Design review: a minibinder against WD repeat-containing protein 26

A tryptophan on a strand of WD repeat-containing protein 26 is the landmark of this site, lying against several side chains from the third helix of a 77-residue minibinder. Around it, the target presents a largely nonpolar surface of strands, bordered by loops that carry prolines and glutamines.

Target sequence: IQEDHPIMTFSVSKDDRLALINVATQGVHLWDLHERALVRKYQGITQGLYTIHSCFGGPNEDFVASGSEDHKVYVWHRKQEQPVAVLAGHTRAVSCVSWNPRVPSMLASASDDGTVRIWGPAPALPDGDPHARCPRAQT

Starting binder: MYTEEEIQRLAEENPKAFIKALVSKNSLDALVAALYLYEMSEKLLEELRKAAEEVPDKKDRENALRLVKMAREVLRS

Predicted starting complex, target first:
Amino acid sequence: IQEDHPIMTFSVSKDDRLALINVATQGVHLWDLHERALVRKYQGITQGLYTIHSCFGGPNEDFVASGSEDHKVYVWHRKQEQPVAVLAGHTRAVSCVSWNPRVPSMLASASDDGTVRIWGPAPALPDGDPHARCPRAQT
Amino acid sequence: MYTEEEIQRLAEENPKAFIKALVSKNSLDALVAALYLYEMSEKLLEELRKAAEEVPDKKDRENALRLVKMAREVLRS
Repeated sequence: IQEDHPIMTFSVSKDDRLALINVATQGVHLWDLHERALVRKYQGITQGLYTIHSCFGGPNEDFVASGSEDHKVYVWHRKQEQPVAVLAGHTRAVSCVSWNPRVPSMLASASDDGTVRIWGPAPALPDGDPHARCPRAQT
Repeated sequence: MYTEEEIQRLAEENPKAFIKALVSKNSLDALVAALYLYEMSEKLLEELRKAAEEVPDKKDRENALRLVKMAREVLRS
């Protein structure tokens, strides 16, 4: 596998077949490691020279998420170049994302603004009140 | 704000409410709805497309239609 620009970070799918690569000045690229072929270039992200991570996740691990230098979190379906969601809220570059493997709709992001944000449905409480907390009040 | 189970059931029971969540300014509801579009049947995606056409705000309507179309493309692939 060869990229024409510096590789900033990479992530491998659970089945070890696919890799996400954050490429300086280019964005997030999906590679098939067995076929050694570039599969897709995801659109919309701002990837300069920051160390920015991407990961697989979501329902059935069919989705990709990445931080971005434009202070947003980008989410794509693995098979599509255009984002399905662009999450605003952070005030500086978003360097890391992590997807909850047990709650496929729950995504976390970390930013140079000094915060970690949780994106997803309201958590179920022990007494069954999922709306007891404002999602945005936690940051 | 909808739980994951509430969002899944909403598409079947109230397509217009699902589309409202999908284009919501509440990023949490919108994210969950967008992810679960890719688990919908062709029949349900057509009902969601019809509901999306009824969204009054042009920008939200176009975005909802785009998202449903994207999910439909994956289903058909």

In the starting design, binder helix 3 runs from target W119 across to F63, while helix 5 lies along target H77, Q80, Q82, P83 and V84. All structures, and every verdict on whether a mutation helps, harms or maintains binding, come from computation rather than experiment. Each variant is made from and compared with the current lead, which at first is the starting design.

1. M70S replaces a helix 5 methionine that rests against target Q80 and Q82 and makes a backbone hydrogen bond to Q80. The variant scores about level with the current lead and is not kept. Serine touches and hydrogen-bonds to Q80 but loses Q82, and binder Y38 lets go of Q80. The serine's bond, or a new backbone bond between binder Y2 and target A122, may offset those losses.

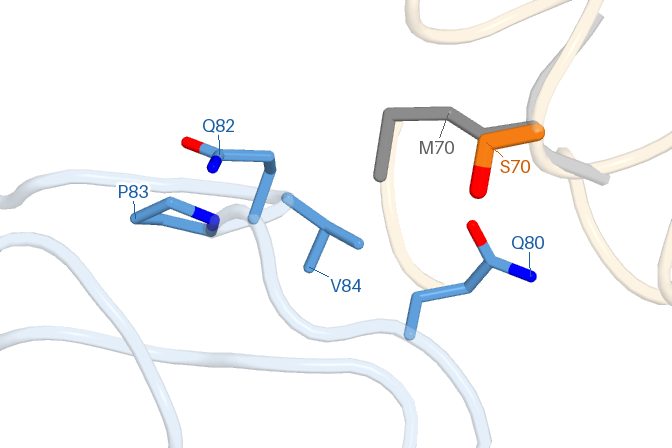
M70S, with the old side chain in gray, the new one in orange, and target Q80, Q82, P83 and V84 in blue. Only one of the repeated predictions is pictured each time, with dashes for its possible hydrogen bonds; the text goes by what most predictions agree on, which may be fewer bonds.

2. T3M alters the binder's N-terminal loop, where threonine only grazes target P121 and A122. Predicted binding is essentially unchanged, and T3 stays. Methionine finds no lasting partner, which suggests that a longer nonpolar side chain has little to grip here.

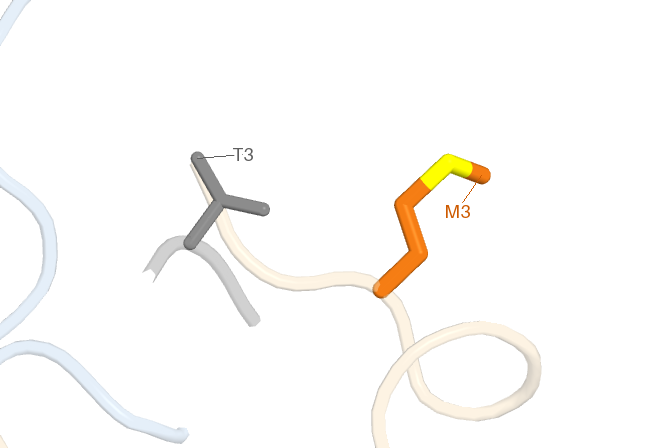
T3M, with the old binder overlaid on the new pose and no target residue near enough to draw.

3. E73R reverses the charge of a helix 5 residue that just brushes target Q80. The variant ties with the current lead in silico and is set aside. Arginine is equally marginal at Q80, so charge here probably matters little. Elsewhere, binder Y2 and T3 engage target A122, while binder L28 loses target G120.

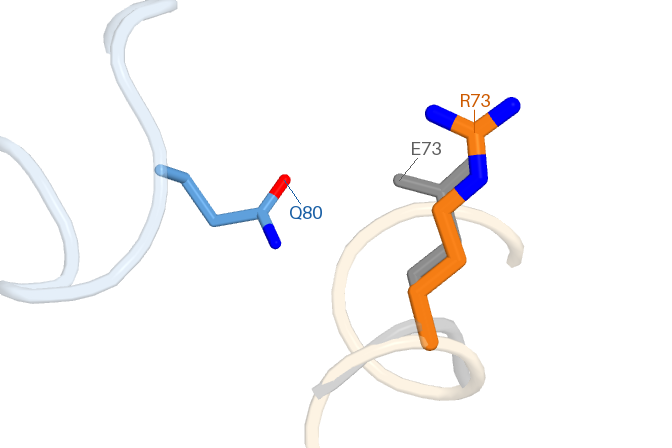
E73R, shown with target Q80.

4. L35M changes the helix 3 leucine seated among target P59, F63, W99 and S105. The complex is predicted to be about as stable as before, and leucine is retained. Methionine keeps all of these neighbors except P59. Being nonpolar, flexible and similar in volume, it plausibly fills the same hollow.

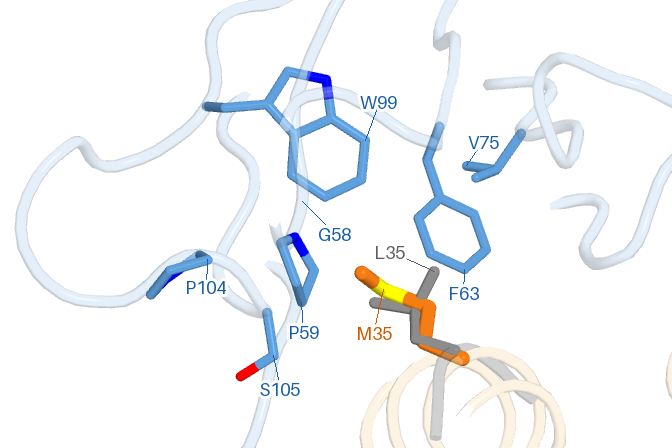
L35M among target P59, F63, V75, W99 and S105.

5. L35Y puts an aromatic ring where that leucine meets target P59, F63, W99 and S105. The variant underperforms the current lead in silico and is dropped. Tyrosine trades W99 for P104, and binder Y2 and T3 pick up target A122. The rigid, hydroxyl-tipped ring may be too long to settle where leucine does.

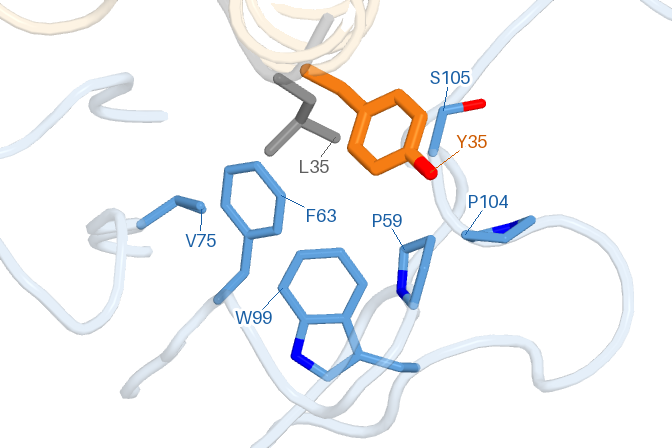
L35Y with target P59, F63, W99, P104 and S105.

6. Y38W enlarges a helix 3 tyrosine that contacts target F63, H77, Q80 and V84 and hydrogen-bonds to Q80. The mutation is predicted to destabilize the complex, so Y38 remains. Tryptophan holds F63, H77 and V84 but loses Q80, and the backbone bond from binder M70 to Q80 also disappears. Tyrosine seems to suit this spot by pairing a ring for the nonpolar surface with a hydroxyl for the glutamine.

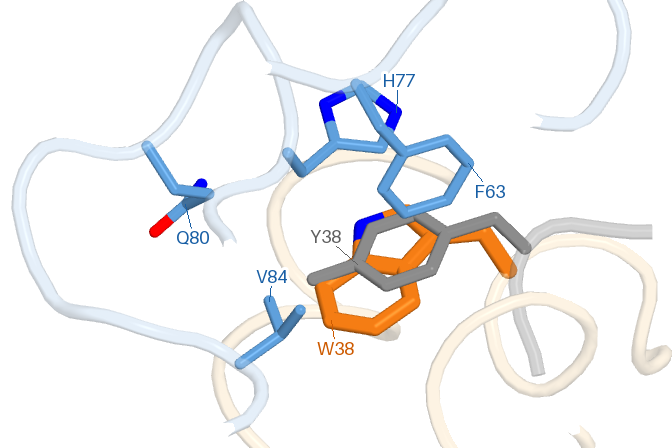
Y38W beside target F63, H77, Q80 and V84.

7. M70L introduces a branched side chain where methionine lies along target Q80 and Q82. The variant scores below the current lead and is discarded. Leucine preserves the contact and backbone bond with Q80 but does not reach Q82. Serine lost Q82 without a net penalty, so leucine's branched bulk may be part of the problem.

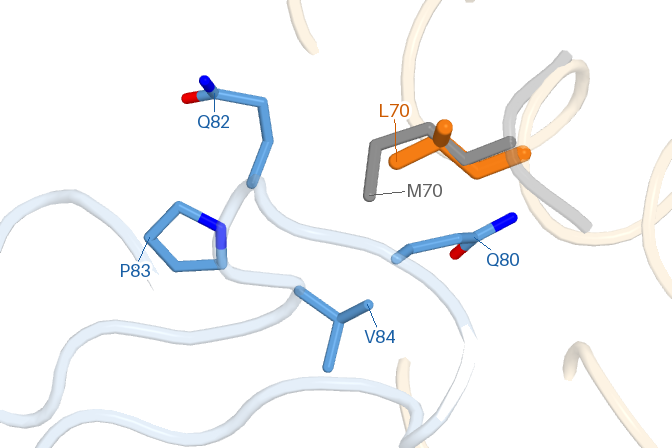
M70L with target Q80, Q82, P83 and V84.

8. L35D places a negative charge at the leucine surrounded by target P59, F63, W99 and S105. The variant scores far below the current lead and is rejected. No reliable binding arrangement emerges, so its contacts cannot be interpreted. A likely cause is the cost of stripping water from a carboxylate to bury it against aromatic rings.

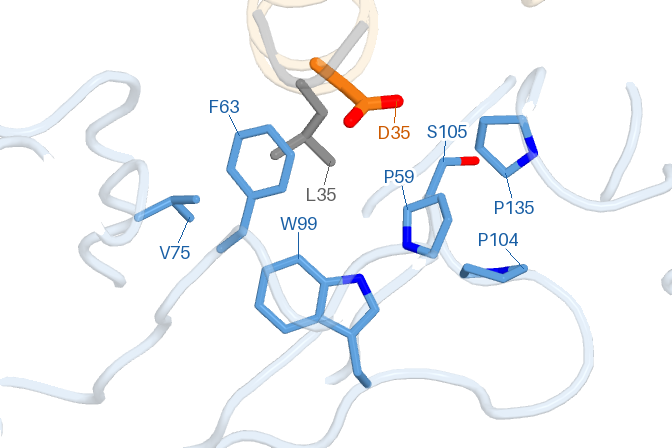
L35D with target P59, F63, V75, W99 and S105.

9. V74W swaps a small helix 5 side chain, tucked against target H77 and Q80, for a very large one. It underperforms in silico, leaving the current lead in place. The binder shifts: tryptophan meets target N60 instead, binder L35 loses target P59, and binder Y2 and T3 reach target A122. The indole probably cannot fit in the space that valine occupies.

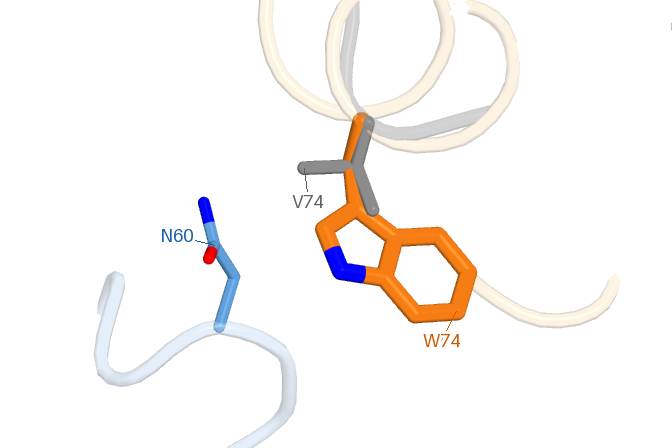
V74W and target N60, with the old binder overlaid on the new pose.

10. E47R reverses a charge on helix 4, where glutamate has no consistent contact with the target. The variant outperforms the current lead in silico and takes its place, so R47 is carried forward. Arginine makes no steady contact either, and binder L28 loses its touch on target G120. The contacts do not explain the gain, though longer-range electrostatics or an effect on the binder's own fold could contribute.

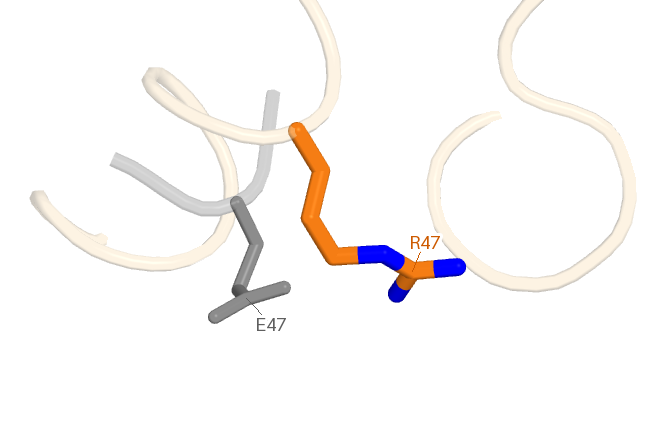
E47R, with no target residue near enough to draw.

11. M70Y substitutes a ring for the methionine that lies against target Q80 and Q82. The mutation is predicted to destabilize the complex and is not adopted. Tyrosine keeps both neighbors and the backbone bond to Q80, so the contacts offer no explanation. Like leucine, it may adapt to this loop less easily than a slender methionine or a small serine.

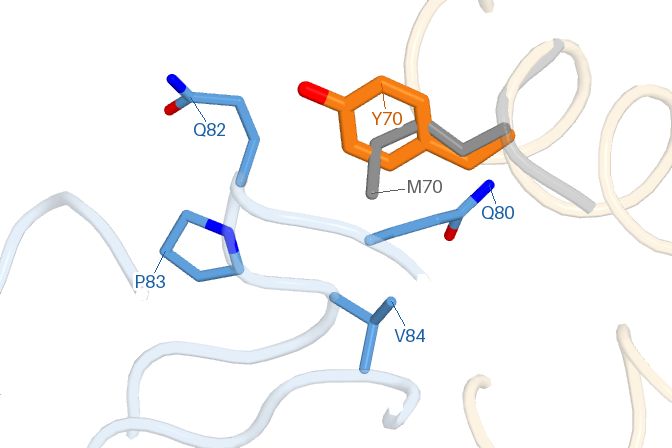
M70Y beside target Q80, Q82, P83 and V84.

12. M1G removes the side chain of the binder's first residue, which leans on target A122. The variant scores above the current lead and replaces it, carrying both G1 and R47. Glycine only skims A122, so added packing at this position cannot account for the result. A smaller, more flexible terminus may let the neighboring backbone sit more comfortably against the target loop.

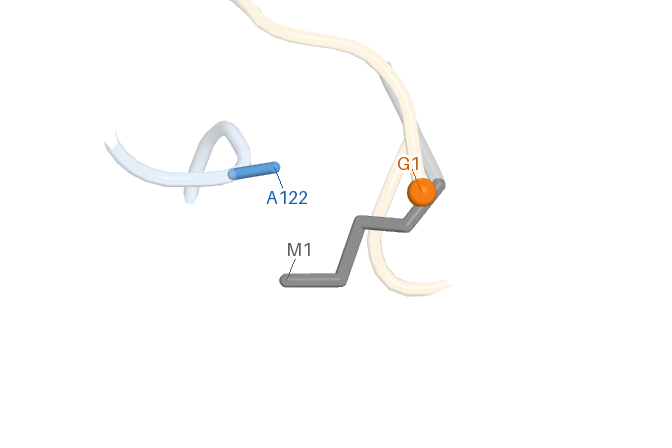
M1G next to target A122.

13. M70A trims the methionine that contacts target Q80 and Q82 down to a methyl group. It underperforms the current lead in silico, and M70 stays. Alanine still touches Q80, but loses Q82 and the backbone bond, and binder Y38 no longer hydrogen-bonds to Q80. Serine, tolerated in the starting design, had its own bond to Q80, which may be what separates these small residues.

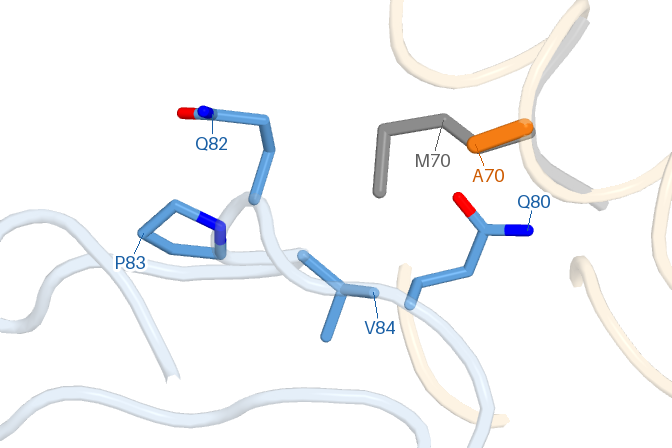
M70A with target Q80, Q82, P83 and V84.

14. Y2L changes a loop residue whose backbone, in the current lead, hydrogen-bonds to the backbone of target A122. The two designs score about the same, and Y2 is retained. Leucine makes the same bond, as is reasonable for an interaction that uses no side-chain atoms.

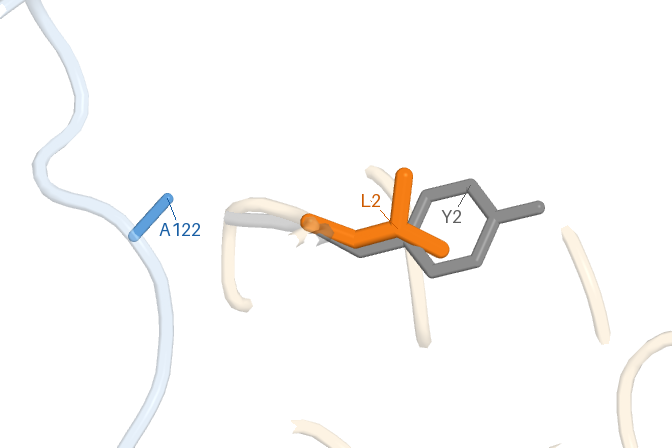
Y2L next to target A122.

15. L35K brings a positive charge to the leucine that now contacts target F63, W99 and S105. The mutation is predicted to destabilize the complex severely and is rejected. Lysine touches the same residues, and binder V74 even gains target K79. Together with the aspartate result, this suggests that the hollow resists burying either charge, even when the contacts look intact.

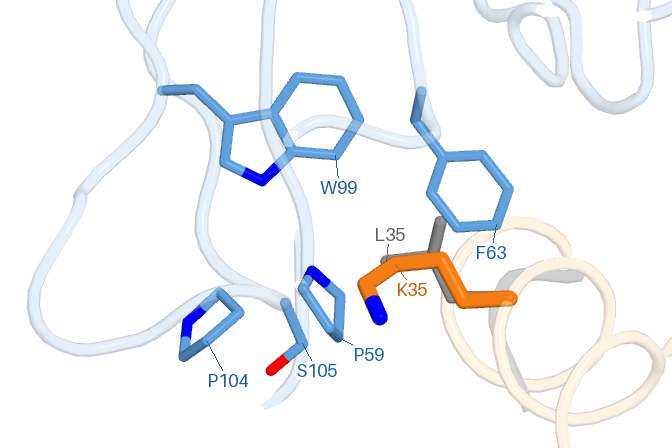
L35K among target P59, F63, W99, P104 and S105.

16. L35V shortens the same leucine against target F63, W99 and S105. The variant is on a par with the current lead in silico and is not carried forward. Valine touches P59, F63 and S105 but not W99, and binder E4 loses a hydrogen bond to target S105. Contact with W99 thus appears dispensable, which points to size or polarity as tyrosine's drawback here.

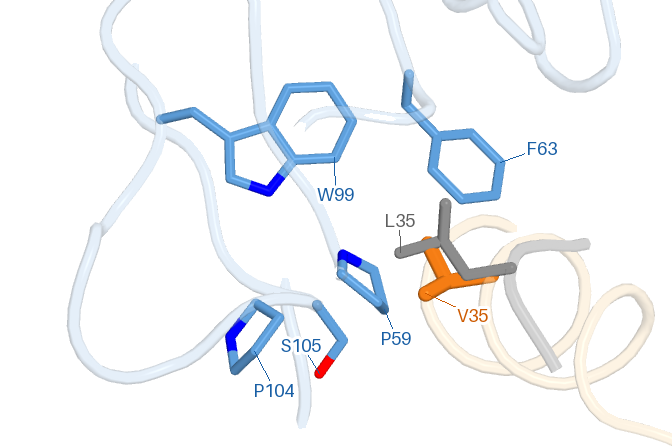
L35V among target P59, F63, W99, P104 and S105.

17. L67Y enlarges a helix 5 leucine that rests on target V84. The variant scores below the current lead and is dropped. Tyrosine still meets V84 and binder L31 gains target W99, but binder R66 loses its bond to the target P83 backbone and binder V32 leaves target G120. Binder K25 also comes near the like-charged target K72. The larger ring may disturb how the helices sit, spreading the cost across the interface.

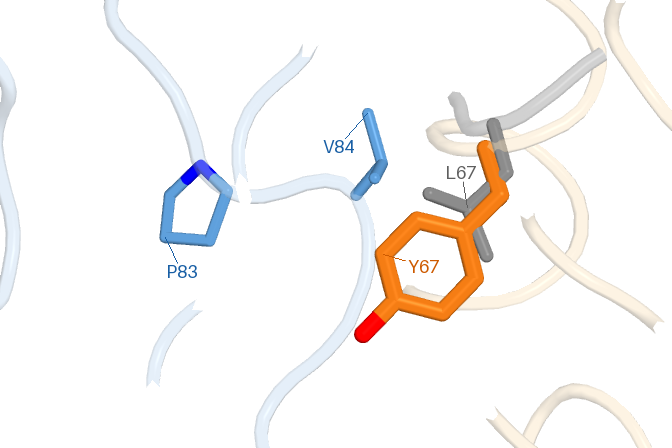
L67Y beside target P83 and V84.

18. M70L is now made alongside G1 and R47, with methionine still touching target Q80 and Q82. It underperforms in silico, and the current lead stands. Leucine again keeps Q80 and the backbone bond while losing Q82. The same result in both backgrounds supports a local mismatch of shape.

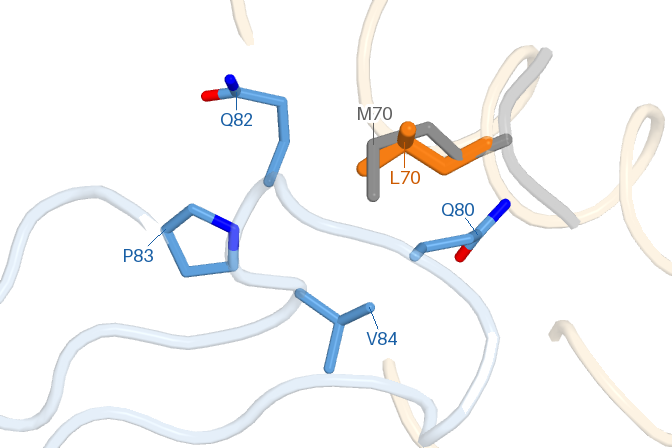
M70L, shown with target Q80, Q82, P83 and V84.

19. L28S puts a small polar residue in place of a helix 3 leucine that lies against target W119. The variant scores far above the current lead and succeeds it. Serine gives up W119, sits against target G120 and hydrogen-bonds to its backbone. Glycine leaves its backbone accessible, so a short hydroxyl-bearing side chain probably suits this edge better than a bulky nonpolar one. Binder S27 and L31 still cover W119.

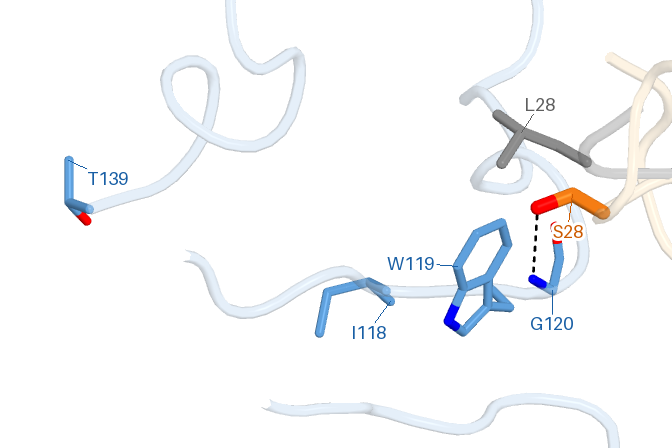
L28S with target I118, W119, G120 and T139.

The best design overall combines M1G, L28S and E47R. It far outperforms the starting design in silico, and its interface is predicted with confidence.

Final binder: GYTEEEIQRLAEENPKAFIKALVSKNSSDALVAALYLYEMSEKLLERLRKAAEEVPDKKDRENALRLVKMAREVLRS

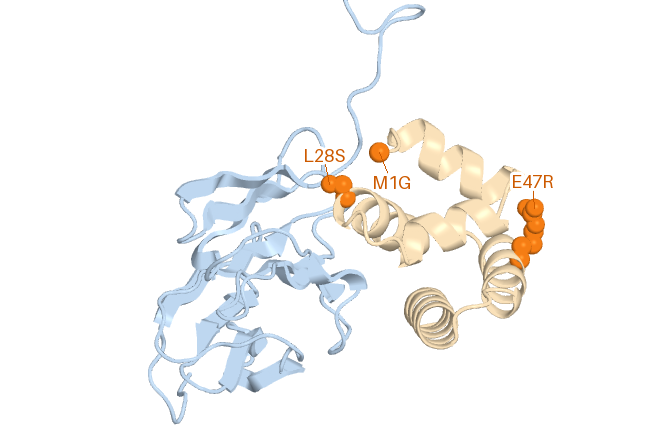
The whole final complex, with the target in pale blue, the binder in pale orange, and side chains that differ from the start as orange spheres.

The predictions favor a binder whose helix 3 is nonpolar in the middle of its binding face and able to hydrogen-bond at either end. Binder L31 covers target V75, L87, L107 and W119, while binder V32 meets target G120 and P121, and binder A34 meets target V84, although none of these positions was varied. Position 35 calls for an uncharged, nonaromatic side chain such as leucine, methionine or valine. At one end, serine is strongly preferred to leucine at position 28, beside the target G120 backbone. At the other, tyrosine is preferred to tryptophan at position 38, beside target Q80.

On helix 5, the models favor keeping L67 and V74 compact, with R66 in reach of the target P83 backbone. Position 70 suits methionine, and serine is the only tested substitute that holds level. Glycine at position 1 and arginine at position 47 are also favored, for reasons the contacts leave open. The changes to avoid, by these predictions, are larger aromatic rings at binder positions 35, 38, 67, 70 and 74, leucine or alanine at 70, and above all a charge of either sign at 35.